User: The target is a DUF3297 family protein from Burkholderiales.

Target sequence: MNDTTPATPPTERPALPDRLSTDPRSPYHVAAVFEHAIGIRLNGKERFDVEEYCLSEGWVKVPSGKTLDRKGQPLLIQLKGKVEAFYR

Starting nanobody, numbered sequentially: QVQLQESGGGLVQAGGSLRLSCAASGSDLYIDRIGWYRQAPGKQRELVAVIITGGTDYADSVKGRFTISRDNAKNTVYLQMDSLRPEDTAVYYCNAEIFGISRADYWGQGTQVTVSS

Predicted complex (target, then binder):
Amino acid sequence: MNDTTPATPPTERPALPDRLSTDPRSPYHVAAVFEHAIGIRLNGKERFDVEEYCLSEGWVKVPSGKTLDRKGQPLLIQLKGKVEAFYR
Amino acid sequence: QVQLQESGGGLVQAGGSLRLSCAASGSDLYIDRIGWYRQAPGKQRELVAVIITGGTDYADSVKGRFTISRDNAKNTVYLQMDSLRPEDTAVYYCNAEIFGISRADYWGQGTQVTVSS
């Protein structure tokens, strides 16, 4: 199987933006990228719980584990580090 | 990665009770949606109960008889099944989803529940 070479040659798969949020109400939500499988690494280790990232500022937002707000939703915390985003 | 381990299945008489457990192991990831599905022989897999941030929901066929609960300290979800009926006979599967940019979906191997009349 030799079809592993080009990551983003056509314009049909947009470049991953500098900042991306899974929240559809965010100005950083870009629906087109979510048609593809996306990976995020923080400091070289892949994370699966990233709800927003910013590459240039070097952070991700993730749920704080078991801490919930008064509406029962997880609080987001910001983790700083080297952030990489990629299509799978 | 998250691994799901189901337990608590078995044989029980109609009218009886059974408690299923689903233990999630892995890093300190928050699981956004976790629930139970079942599949009877010759039928499609169907949702039984789900717990998400802010609530729970149940299939109509089990409301009032089944209760889903979550122990966040143990990363474990339970399905308490009361007033069991022969039509509840199925393989029960635990499912976990992590909502994020990378979206992740995990399934357990299933546990058999058999309800005799």

Expert: All structures and binding outcomes here are predictions from modeled complexes, not measurements.

User: Is the nanobody mutant F99->D/S102->F better, worse or tied with the start?

Expert: Far worse, by prediction. In the starting CDR3, S102 hydrogen-bonds to the backbone of target I38 and rests against target F48, while F99 has no steady partner. Phenylalanine at 102 cannot make that side-chain bond, which may contribute, but the mutant has no reliable modeled position.

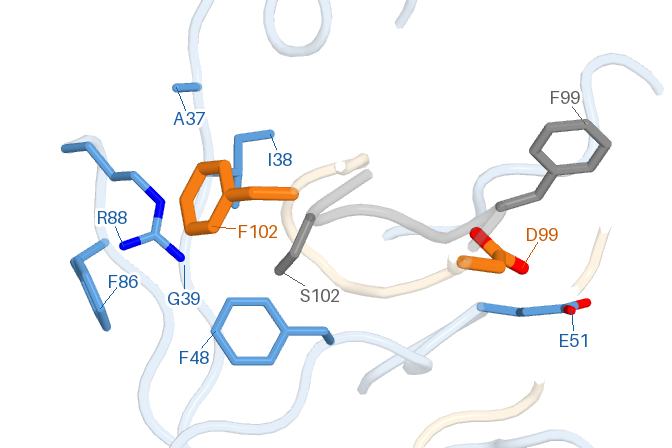
F99->D/S102->F is overlaid on the earlier pose near target I38, F48 and E51, with old side chains gray, new ones orange and target residues blue. Throughout, dashed lines are the polar contacts of just the one model drawn; the discussion ignores those that don't recur across predictions.

User: What is the net effect of Y30->L/I52->R/D105->E?

Expert: A predicted gain in binding, making this the current lead. In CDR1, Y30 lies against target P63 and P74, whereas L30 meets K66 and P74. Binder positions 52 and 105 make no steady contact before or after. Binder D32 is no longer close to target E51, plausibly easing charge repulsion, although binder T53 loses target Q73 and binder I101 loses target I40. No single substitution can take the credit.

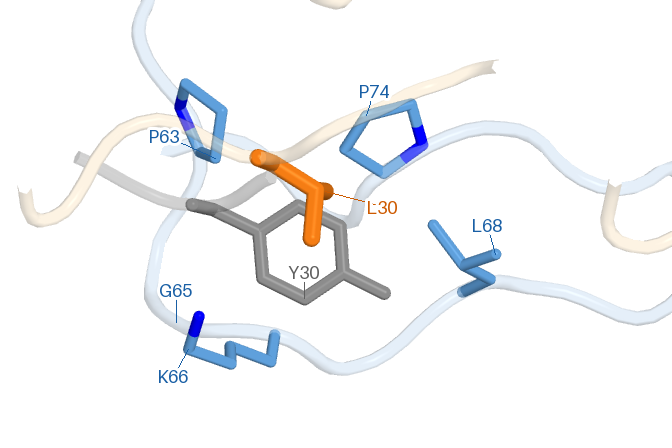
Y30->L is shown with target P63, K66 and P74.

User: Would dropping L29->S/T53->S mean missing a better binder?

Expert: No, predicted binding declines sharply. The current lead's L29 packs against target F48 and D49, while T53 in CDR2 just grazes target L68. Serines offer less nonpolar surface, but with no dependable pose, the cause stays uncertain.

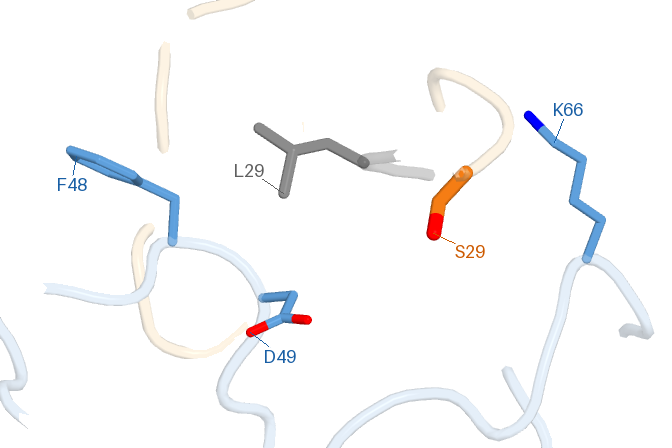
L29->S is overlaid on the earlier pose beside target F48, D49 and K66.

User: Assess whether L29->Y/L30->Y/S102->Y damages binding.

Expert: It does; predicted binding suffers badly, and no convincing complex emerges. The binder's leucines cover target F48, D49, K66 and P74, and its S102 bonds to the backbone of target I38. Tyrosines may be too bulky in combination, though the starting design accommodates Y30.

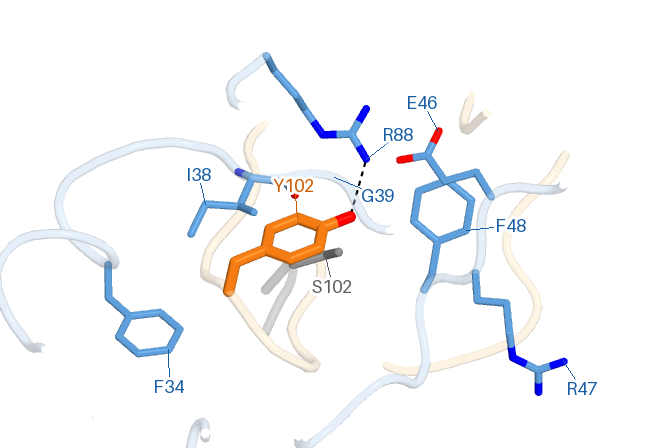
S102->Y is shown with target I38, G39 and F48.

User: How would you tag T53->W/I101->W: better, worse or tie?

Expert: Worse, by a wide predicted margin. Binder T53 is peripheral, but I101 in CDR3 nestles among target L20, F34, I38, V50 and Y53, with a backbone-to-backbone hydrogen bond to V50. Tryptophan may overfill this hydrophobic pocket, though the mutant's placement is too uncertain to tell.

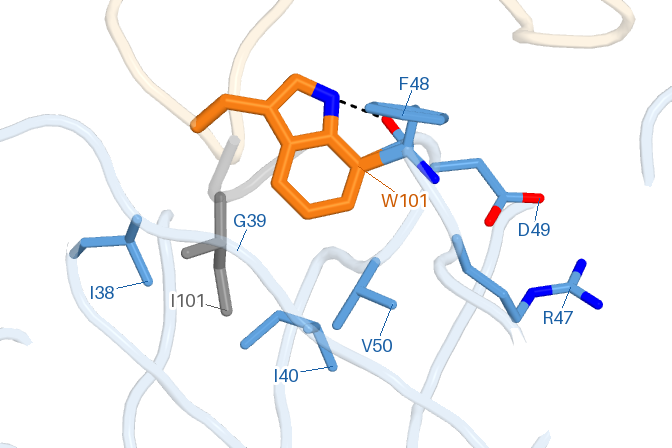
I101->W is shown with target I38, I40, F48 and V50.

User: Where does L29->Y/I98->W/F99->V leave binding overall?

Expert: At a large predicted loss, without a trustworthy pose. The current lead's L29 and I98 both touch target F48, and its F99 now lies against target L68 and P74. Larger rings could crowd F48, while valine might fall short of the phenylalanine's partners.

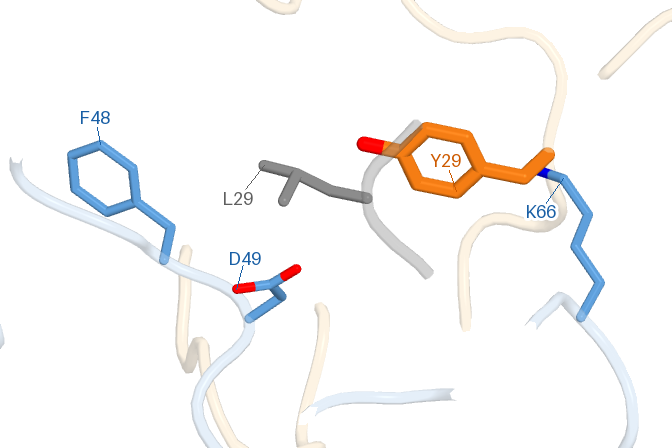
L29->Y is overlaid on the earlier pose near target F48 and D49.

User: If I skip L29->T/I98->V/I101->Y, do I miss an improvement?

Expert: No, binding is expected to fall steeply. Binder positions 29 and 98 get shorter side chains beside target F48, and the pocket-filling I101 becomes a large ring with a polar tip. Either change could hurt; the mutant cannot be placed reliably.

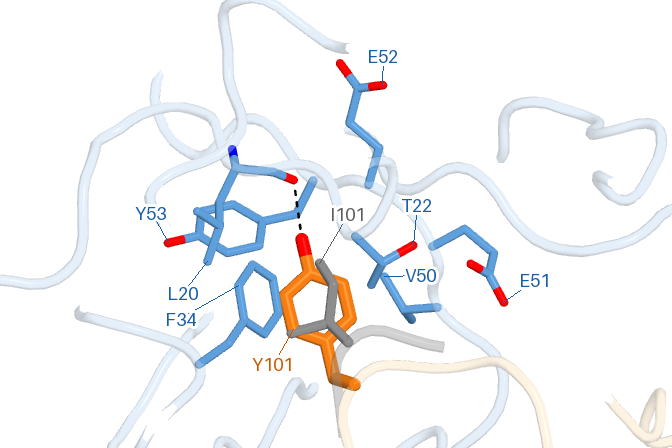
I101->Y is shown with target L20, F34, V50 and Y53.

User: Does L29->S/F99->R/S102->T harm binding?

Expert: It doesn't; predicted binding improves, and this becomes the current lead. Where binder F99 touches target L68 and P74, R99 keeps P74, forms a salt bridge with E51 and hydrogen-bonds to Q73 and the G72 backbone. Arginine's long stem and charged tip seem well suited here. Binder T102 trades serine's bond to target I38 for one to the F48 backbone and also packs against F48. Binder I101 regains target I40.

Binder S29 only brushes target F48 and D49. Since it is tolerated here, the loss with L29->S/T53->S may reflect T53->S or the different surroundings.

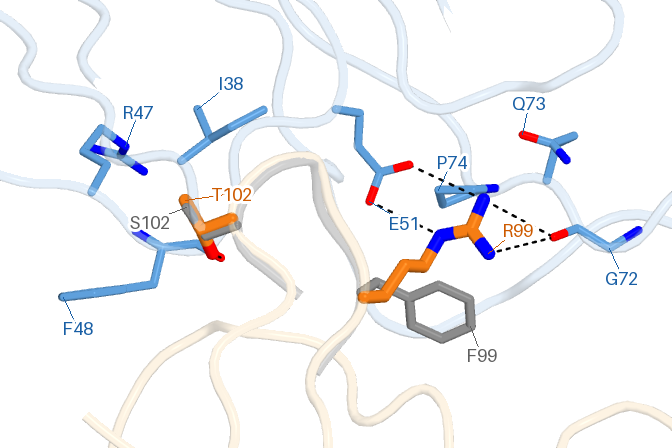
F99->R/S102->T is shown with target F48, E51, G72, Q73 and P74.

User: Better, worse or tie for L30->K/I98->M/I101->M?

Expert: Much worse in the prediction, with no settled pose. Binder L30 lies against target P63, K66 and P74, so lysine would bring like charges together. Flexible methionines may also fit target F48 and the pocket less snugly than the branched isoleucines do.

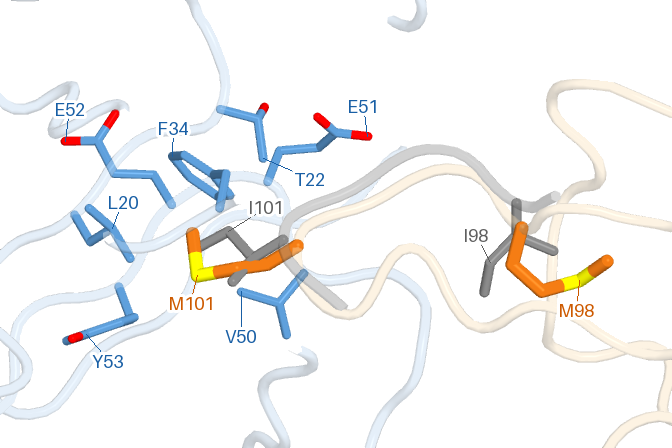
I98->M/I101->M is shown with target L20, F34, V50 and Y53.

User: What net change comes from D28->E/I98->V/Y106->S?

Expert: A net loss in predicted binding. The shorter binder V98 barely reaches target F48, and S106 loses tyrosine's light touch there, although binder A104 moves against it. Binder L30 shifts from target K66 and P74 to D49, while position 28 has no steady contact either way. Looser packing may explain the decline.

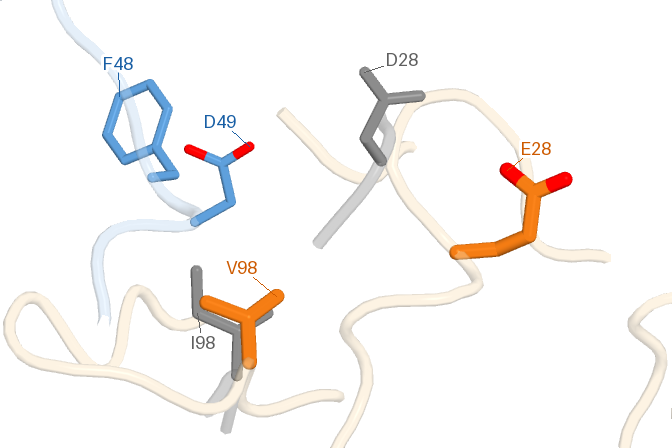
D28->E/I98->V is shown with target F48 and D49.

User: Would leaving out L30->R/R99->T/I101->R cost me a better binder?

Expert: No, computed binding is far weaker, and the pose is unresolved. Threonine cannot reproduce binder R99's salt bridge to target E51. The new arginines would also put positive charge near target K66 and in the hydrophobic pocket, so each substitution is suspect.

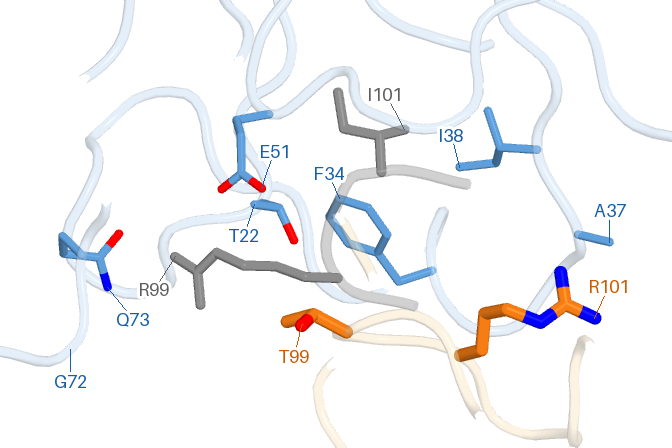
R99->T/I101->R is overlaid on the earlier pose near target F34, I38, E51 and Q73.

User: Is S29->H/L30->E damaging?

Expert: It is; modeled binding suffers greatly. Binder H29 loses serine's faint contact with target F48 and D49. Binder E30 merely skims target P63 and G65, giving up leucine's packing against P63, K66 and P74, which suggests a carboxylate suits this proline-lined patch poorly. Binder Q1 and I98 also leave target F48, while binder R103 gains target F34.

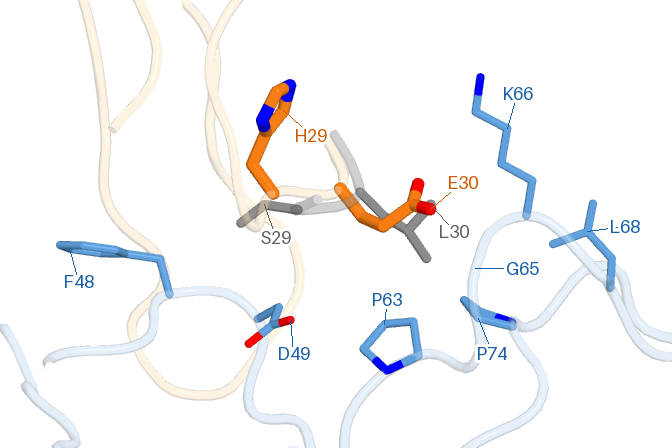
S29->H/L30->E is shown with target F48, P63, G65, K66 and P74.

User: Which tag fits S29->F/G100->Q: better, worse or tie?

Expert: Worse, with a large predicted drop. Binder S29 lightly touches target F48 and D49, and binder G100 grazes target T22, V50 and E51. Glycine's small size and flexibility may help seat neighboring I101, but there is no credible mutant pose to confirm it.

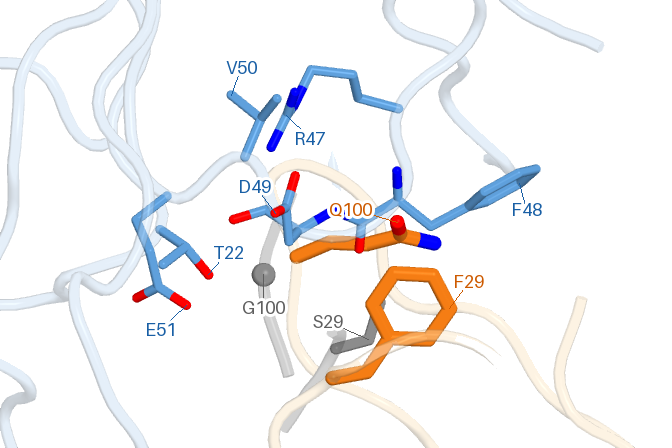
S29->F/G100->Q is overlaid on the earlier pose near target T22, F48, V50 and E51.

User: On balance, what does I98->L/R99->P/I101->L do?

Expert: It brings a heavy predicted loss and leaves the binder's position uncertain. Proline removes R99's polar links to target E51, G72 and Q73 and constrains the CDR3 backbone. The leucines keep hydrophobic character at target F48 and in the pocket, but their effects cannot be separated from proline's.

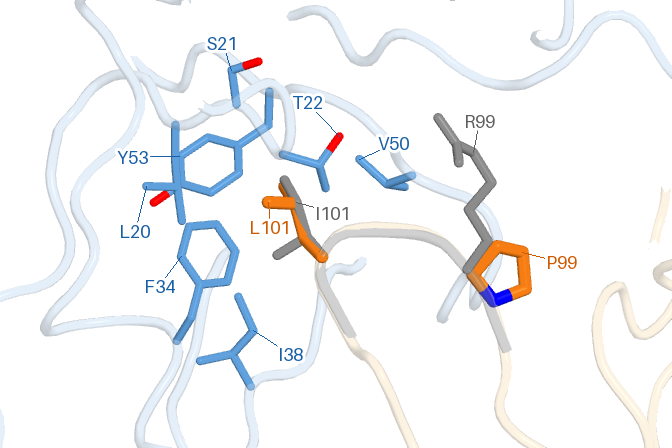
R99->P/I101->L is shown with target L20, F34, I38 and Y53.

User: Would I overlook a better binder by dropping S29->G/L30->F/T102->R?

Expert: No, expected binding declines severely. Arginine replaces the compact T102 that bonds to and packs against target F48, phenylalanine adds bulk near target P63 and P74, and glycine may loosen CDR1. Without a reliable complex, these remain possible causes only.

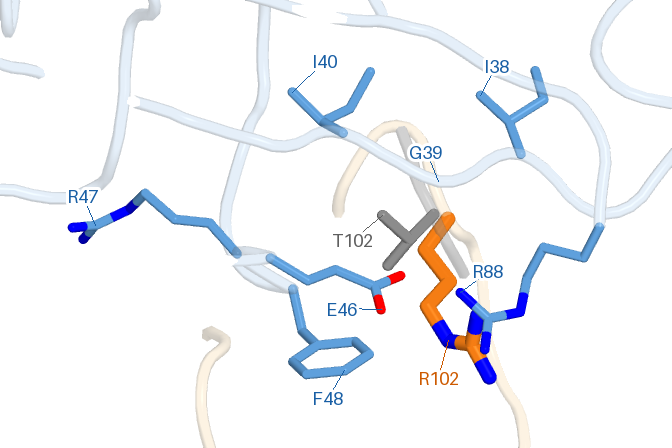
T102->R is shown with target I38, R47, F48 and R88.

User: Assess whether I98->L/A104->Q hurts binding.

Expert: It doesn't; predicted binding improves, making this the current lead. In CDR3, Q104 packs against target F48, which alanine hardly reaches, while L98 touches F48 more lightly than isoleucine does. Binder T102 loses its hydrogen bond to the F48 backbone. Glutamine's reach may compensate, but the contacts don't fully explain the gain.

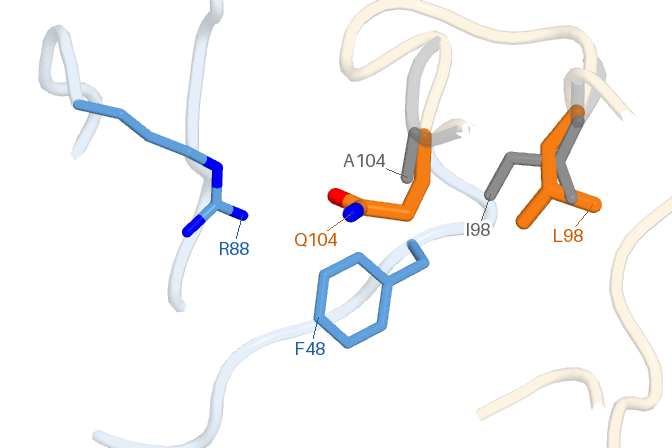
I98->L/A104->Q is shown with target F48 and R88.

User: Which design is best overall?

Expert: The current lead, carrying L29->S/Y30->L/I52->R/I98->L/F99->R/S102->T/A104->Q/D105->E. It is predicted to bind far better than the start, with moderate confidence in its interface.

Final sequence: QVQLQESGGGLVQAGGSLRLSCAASGSDSLIDRIGWYRQAPGKQRELVAVIRTGGTDYADSVKGRFTISRDNAKNTVYLQMDSLRPEDTAVYYCNAELRGITRQEYWGQGTQVTVSS

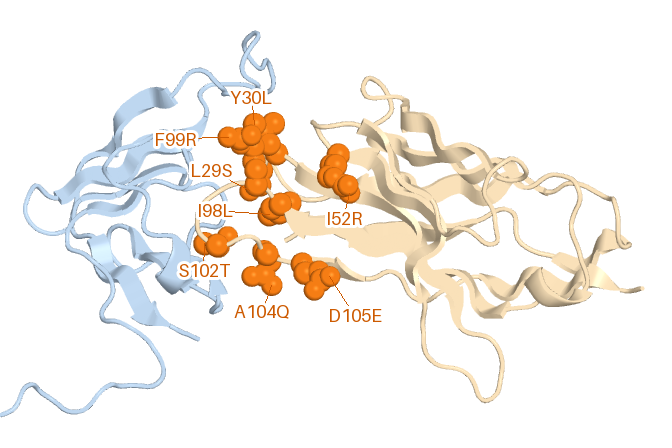
The final complex shows the target in pale blue and the binder in pale orange, with side chains that differ from the start as orange spheres.

User: What does this target want from a binder?

Expert: The predictions favor an interface carried by CDR3. Binder I101 fills the pocket lined by target L20, F34, I38, I40, V50 and Y53 and pairs with the V50 backbone. Beside it, binder G100 hydrogen-bonds through its backbone to target T22, and binder R99 supplies positive charge for target E51 and hydrogen bonds for G72 and Q73. A compact T102 and a longer Q104 on the binder cover target F48, while CDR1's aliphatic L30 suits target P63, K66 and P74.

The predictions disfavor mutants that replace binder I101, G100 or R99, put charge at 30 or add a large side chain at 102. Those substitutions always come with others, so each caution is an inference.